# Mutating an antibody Fv against a ChsH2 OB-fold protein

The target was a ChsH2 C-terminal OB-fold domain-containing protein from Thermomicrobia, and the sequence used may be just one domain of it. The site lay across its β-strands and neighbouring loops, where hydrophobic side chains, charged groups and exposed backbone sat close together.

Target sequence: MVQAGTAAGTTGRIVSYTVIYVPTPEFADEAPYALAIIETPDGNRLLARIADAVDSDGLRIGAAVAHDHDDERGPVFRLA

Starting Fv: VH: QVQLVQSGAEVKKPGASVKVSCKASGYTFTNSEMHWVRQAPGQGLEWMGYINLDIGHTKYNEKFKGKATMTSDTSASTAYMELSSLRSDDTAVYYCAREDESTLIGWAYWGQGTTVTVSS VL: DIVMTQSPSTLSASVGDRVTITCKASQSVSDYLAWYQQKPGKAPKLLISDATSLQSGVPSRFSGSGSGTEFTLTISSLQPDDFATYFCQQDYRTPLTFGQGTKLEIK

Structures and outcomes alike were computed, not measured, with each effect read from how the predicted interfaces scored against one another. Numbering runs sequentially along each chain rather than following an antibody scheme.

In the starting model, target Arg45 made salt bridges with heavy-chain Glu33, heavy-chain Glu99 and light-chain Asp91. Nearby, target Glu39 was held by heavy-chain Tyr50 and Lys59, but also lay close to the like charge of heavy-chain Glu33. Heavy-chain Leu104 in CDR-H3 rested on a patch that included target Tyr17, Leu35, Ile37 and Leu47, while CDR-L3 formed main-chain hydrogen bonds with target Gly43 and Arg45.

## Step 1: light-chain R93N and L96V

With R93N and L96V in light-chain CDR-L3, the variant scored far below the starting design. Arg93 had hydrogen-bonded to target Asn44, and Leu96 had just grazed target Arg45. Both replacements were shorter and may have fallen out of reach, but the variant could not be placed reliably on the target, so neither mutation could be singled out.

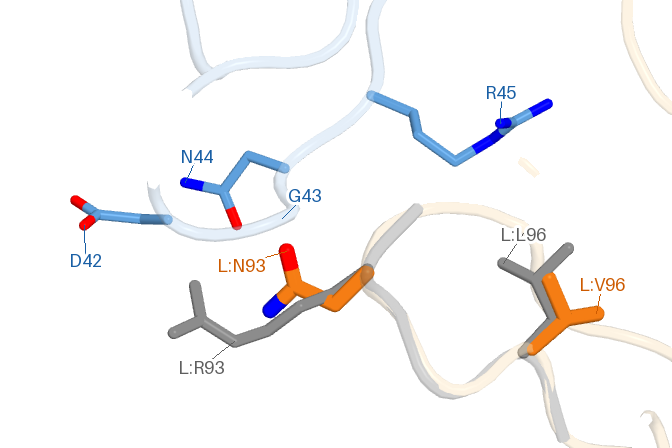
Light-chain R93N and L96V, overlaid on the earlier pose, with old side chains in gray, new ones in orange and target Asp42, Gly43, Asn44 and Arg45 in blue. These views use one predicted model apiece and draw its polar contacts as dashes; a bond that most other predictions lack is treated as absent in the text.

## Step 2: heavy-chain I55N and E99D

Heavy-chain I55N and E99D scored about level with the starting design and were not kept. Ile55 in CDR-H2 had leaned on target Ile61, and Glu99 in CDR-H3 had paired with target Arg45. The Fv now sat differently, with Asn55 touching target Val19 and hydrogen-bonding to its backbone, and Asp99 lying against target Ile61. One arrangement had apparently been traded for a comparable one, which said little about either side chain alone.

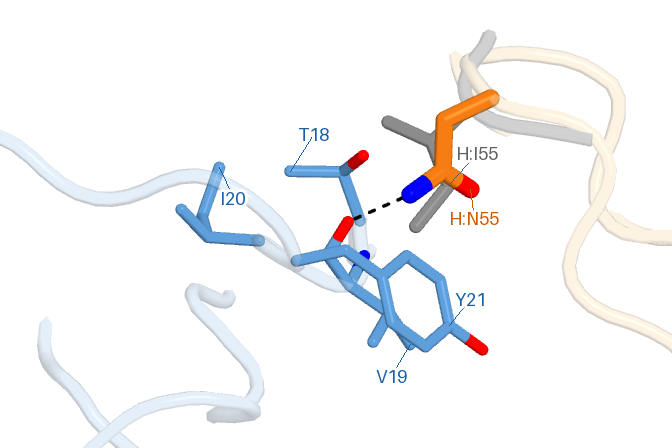
Heavy-chain I55N near target Thr18, Val19, Ile20 and Tyr21, with the old binder overlaid on the new pose.

## Step 3: heavy-chain N31F and light-chain Y32F

Combining heavy-chain N31F with light-chain Y32F put the score far below that of the start. Asn31 in CDR-H1 had lain against target Tyr17, bonding to its backbone through both main chain and side chain. Tyr32 in CDR-L1 had covered target Arg45 and Leu46 and hydrogen-bonded to the backbone of Leu47. A phenylalanine side chain cannot make such bonds, which offered a plausible explanation, though there was no dependable pose to check it against.

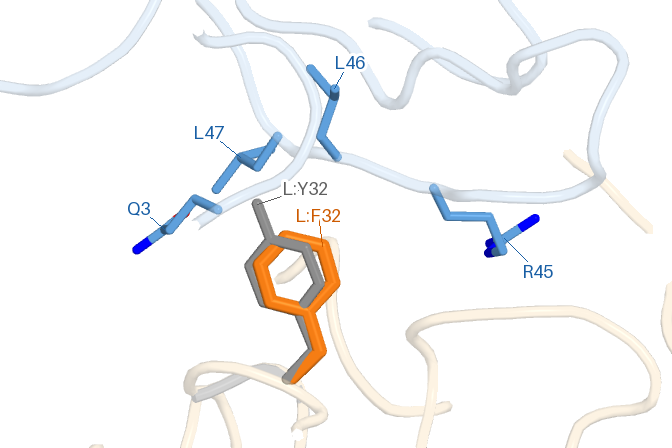
Light-chain Y32F, overlaid on the earlier pose beside target Gln3, Arg45, Leu46 and Leu47.

## Step 4: light-chain Y32F and Y92L

The light-chain pair Y32F and Y92L also scored far below the starting design, and its position on the target was uncertain. Residue 32 again lost the hydroxyl that had reached target Leu47. Tyr92 in CDR-L3 had bonded to target Arg45 backbone to backbone, which leucine could in principle still do. If Y92L contributed, it may have been by changing the shape of the loop.

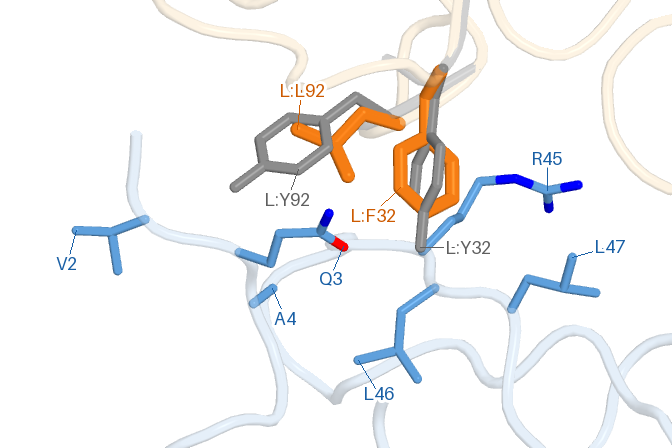
Light-chain Y32F and Y92L, overlaid on the earlier pose near target residues including Arg45, Leu46 and Leu47.

## Step 5: heavy-chain E101Y and light-chain T94Q

A variant carrying heavy-chain E101Y and light-chain T94Q fell far below the start. Both original residues had used their main chains, Glu101 bonding to target Thr18 and Thr94 to target Gly43. Larger side chains might have disturbed these close approaches, but the prediction gave no trustworthy complex to show it.

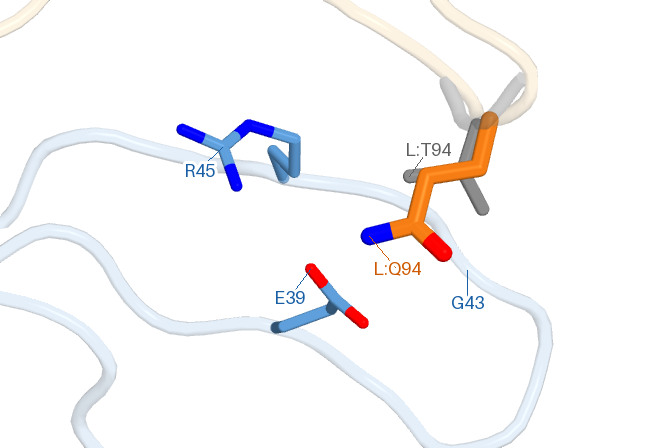
Light-chain T94Q, overlaid on the earlier pose with target Glu39, Gly43 and Arg45.

## Step 6: heavy-chain S32N

Heavy-chain S32N left the score essentially unchanged, so the starting design remained the best design so far. Ser32 in CDR-H1 had only brushed target Val15, Ser16 and Ile61, whereas the longer asparagine hydrogen-bonded to Ser16. Heavy-chain Asn52 gained a bond to the backbone of target Val15, and the backbone of light-chain Asp91 gained one to target Arg45, while heavy-chain Glu99 lost its salt bridge. Extra hydrogen bonds thus brought no net benefit here.

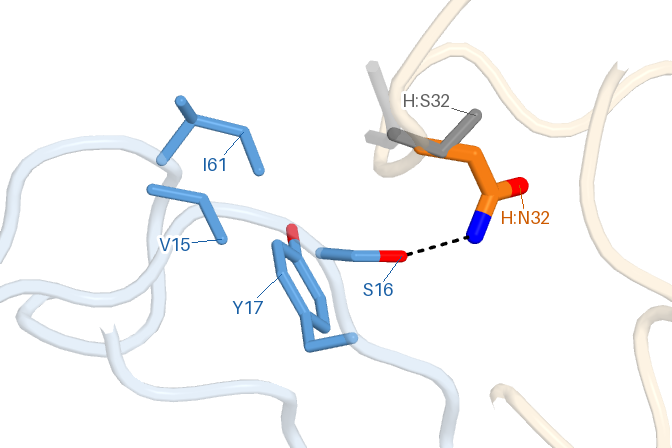
Heavy-chain S32N with target Val15, Ser16, Tyr17 and Ile61.

## Step 7: heavy-chain E99Q

On its own, heavy-chain E99Q scored above the starting design and was carried forward. The amide gave up the salt bridge with target Arg45 and hydrogen-bonded to target Ser16 instead. Heavy-chain Glu33 also no longer sat close to target Glu39. The likely reading was that this region had held more negative charge than Arg45 could balance, and that glutamine eased the crowding while keeping the length and polarity of glutamate.

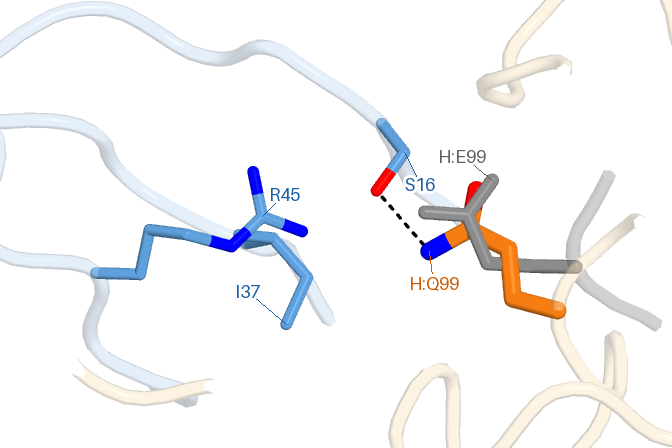
Heavy-chain E99Q with target Ser16, Ile37 and Arg45.

## Step 8: heavy-chain S102L and light-chain Y32V

Adding heavy-chain S102L and light-chain Y32V took the score below the best design so far. Leu102, like the serine before it, only skimmed target Ile20 and Leu35, with a further light touch on Thr18. Val32 kept none of the tyrosine's steady contacts with target Arg45, Leu46 and Leu47, and heavy-chain Glu33 moved back near target Glu39. Valine was probably too short to stand in for the ring, although its effect was not isolated.

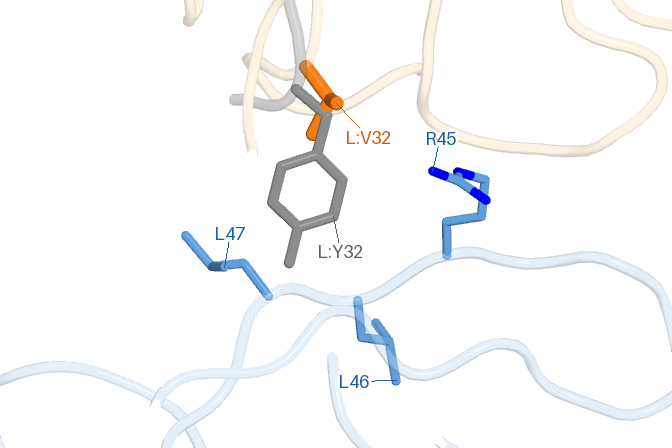
Light-chain Y32V with target Arg45, Leu46 and Leu47.

## Step 9: heavy-chain N52R and light-chain Y92H

Heavy-chain N52R with light-chain Y92H scored far below the E99Q design. Asn52 in CDR-H2 had rested against target Ile61, and Tyr92 had made its main-chain bond to target Arg45. A long, charged arginine may have fitted poorly beside the isoleucine, or histidine may have unsettled CDR-L3. Without a credible pose, both remained conjecture.

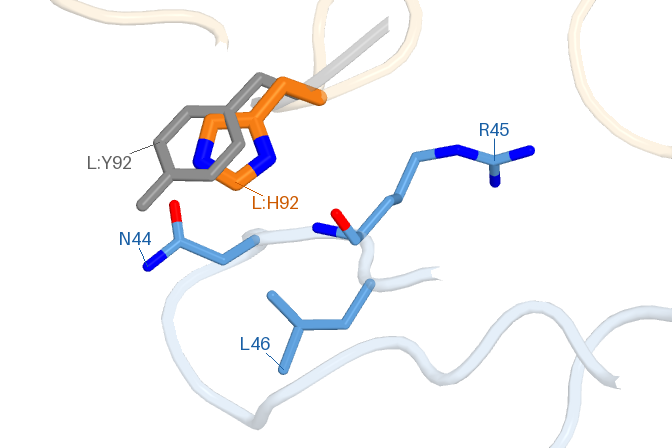
Light-chain Y92H with target Asn44, Arg45 and Leu46.

## Step 10: heavy-chain D54Q and light-chain Y32L

With heavy-chain D54Q and light-chain Y32L, the score dropped far below the best design so far, and no reliable placement emerged. Asp54 had made only glancing contact with target Ile61, whereas Tyr32 had supplied both packing and a hydrogen bond along target Arg45 to Leu47. Suspicion therefore fell more on the leucine, which has neither a flat ring nor a hydroxyl, though D54Q could not be cleared.

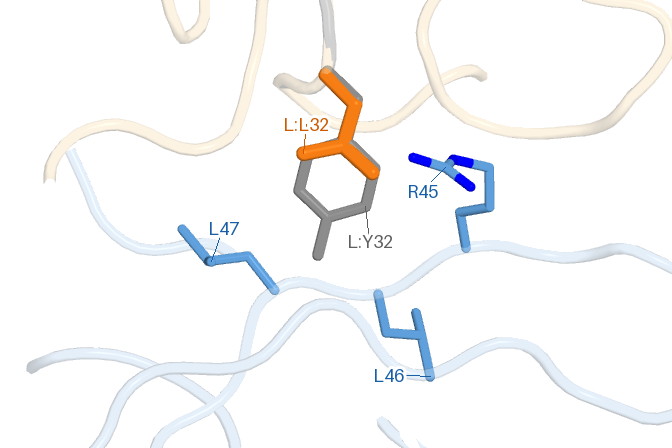
Light-chain Y32L, overlaid on the earlier pose beside target Arg45, Leu46 and Leu47.

## Step 11: light-chain L96D

The single mutation light-chain L96D scored far below the best design so far. Leu96 had been at the edge of contact with target Arg45, so aspartate might have offered a salt bridge, yet the model no longer settled on a complex. The arginine already had acidic partners in heavy-chain Glu33 and light-chain Asp91. Another carboxylate there probably cost more in repulsion and lost hydration than it returned.

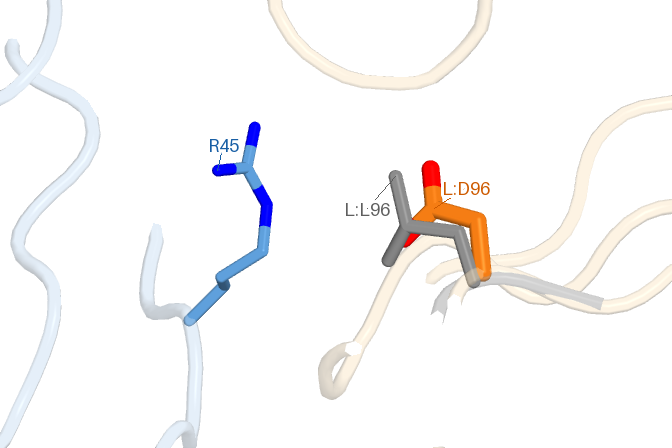
Light-chain L96D, overlaid on the earlier pose next to target Arg45.

## Step 12: heavy-chain I105L and light-chain S53T

Together, heavy-chain I105L and light-chain S53T scored above the E99Q design, and both were kept. Residue 105 in CDR-H3 lay against target Leu47 before and after, while residue 53 in CDR-L2 had no lasting target contact in either form. Light-chain Tyr32 lost its packing against target Arg45. These contacts did not explain the gain.

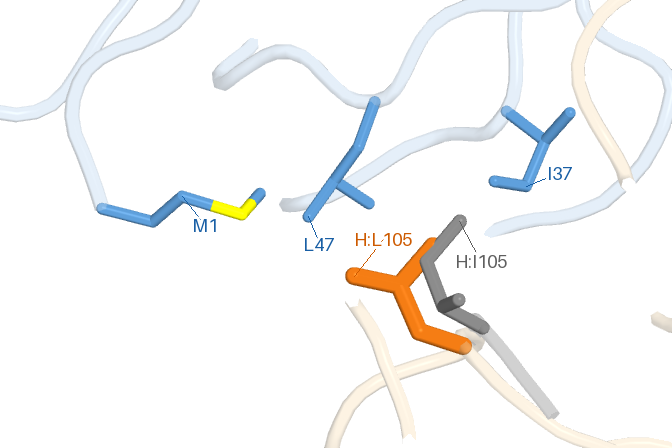
Heavy-chain I105L with target Met1, Ile37 and Leu47.

## Step 13: heavy-chain E33Q and L53F

Heavy-chain E33Q and L53F lifted the score above the best design so far and were carried forward. Glu33 in CDR-H1 had touched target Val15 and Ser16, hydrogen-bonded to Ser16 and formed a salt bridge with Arg45. Gln33 simply hydrogen-bonded to Arg45. Neither leucine nor phenylalanine at position 53 made steady contact with the target.

The pose also shifted. Heavy-chain Asn31 gave up its packing and main-chain pairing with target Tyr17 to lie against target Arg60 and Ile61, bonding to the backbone of Ile61, which heavy-chain Asn52 had left. Neutralising another acid near target Arg45 and Glu39 echoed step 7, but Phe53 could also have helped indirectly, so the credit belonged to the pair.

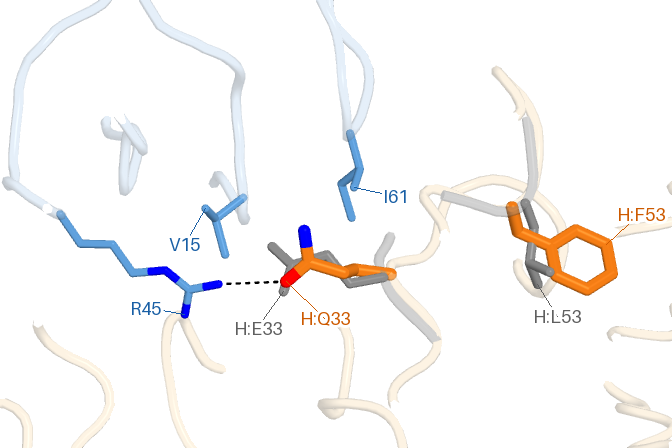
Heavy-chain E33Q and L53F with target Val15, Arg45 and Ile61, the old binder overlaid on the new pose.

## Step 14: light-chain Y32F and Y92W

Light-chain Y32F and Y92W scored far below the design from step 13. There, Tyr32 had rested on target Ile37 and Arg45 and bonded to the Leu47 backbone, while Tyr92 had paired with the Arg45 backbone. In the variant's shifted pose, Phe32 met target Arg13 and Ala64, and Trp92 met target Ala64 and Ala80. Both residues had left the Arg45 strand, and their new packing apparently did not make up for it.

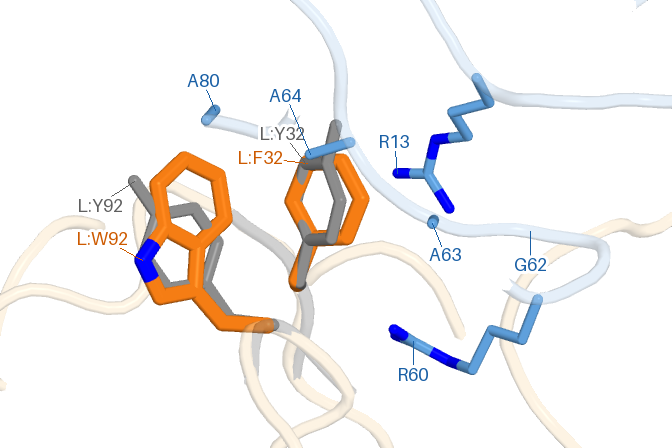
Light-chain Y32F and Y92W near target residues including Arg13, Ala64 and Ala80, with the old binder overlaid on the new pose.

## Step 15: heavy-chain Y50L and light-chain Y32F

The score for heavy-chain Y50L with light-chain Y32F came in below the best design so far. Tyr50 in CDR-H2 had pressed against target Glu39 and hydrogen-bonded to it, but in the variant's different pose Leu50 only grazed target Pro41, Asp42 and Gly43. Phe32 still lay on target Ile37 and Arg45, without the bond to Leu47. Each position had lost a bonding hydroxyl, and either loss could have mattered.

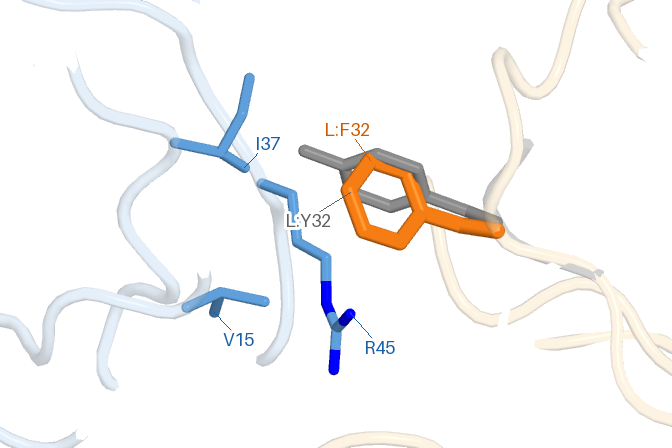
Light-chain Y32F with target Val15, Ile37 and Arg45, the old binder overlaid on the new pose.

## The final design: heavy-chain E33Q, L53F, E99Q and I105L with light-chain S53T

The best design overall was the one from step 13. It scored far above the start, and its interface was predicted with moderate confidence.

Final Fv: VH: QVQLVQSGAEVKKPGASVKVSCKASGYTFTNSQMHWVRQAPGQGLEWMGYINFDIGHTKYNEKFKGKATMTSDTSASTAYMELSSLRSDDTAVYYCARQDESTLLGWAYWGQGTTVTVSS VL: DIVMTQSPSTLSASVGDRVTITCKASQSVSDYLAWYQQKPGKAPKLLISDATTLQSGVPSRFSGSGSGTEFTLTISSLQPDDFATYFCQQDYRTPLTFGQGTKLEIK

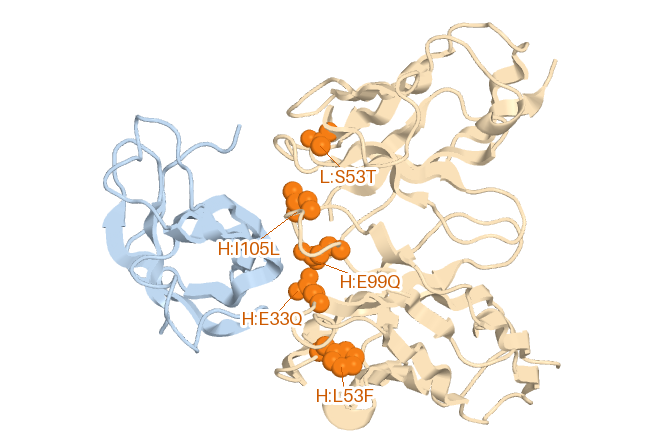
The whole final complex, with the target in pale blue, the binder in pale orange and the side chains that differ from the start as orange spheres.

## What this target wanted from a binder

The predictions favored surrounding target Arg45 with modest negative charge: a salt bridge from light-chain Asp91, a neutral hydrogen bond from heavy-chain Gln33, and packing from light-chain Tyr32 and Leu96. The cleanest evidence came from single mutations, where glutamine scored above glutamate at heavy-chain 99 and aspartate scored far below leucine at light-chain 96.

Around that centre, the favored design paired the backbone of light-chain Tyr92 and Thr94 with target Arg45 and Gly43, while light-chain Arg93 bonded to target Asn44. Hydrophobic heavy-chain Leu104 and Leu105 covered target Ile37, and heavy-chain Tyr50 offered a hydroxyl to target Glu39. Heavy-chain Asn31, Asp54 and Ile55 gathered around target Arg60, with the aspartate forming a salt bridge.

The predictions argued against crowding target Arg45 with acids and against replacing the contact residues of CDR-L3. They also favored a ring with a hydroxyl at light-chain 32, able to reach the backbone of target Leu47. Every variant lacking that tyrosine scored below its parent, although each carried a second mutation as well.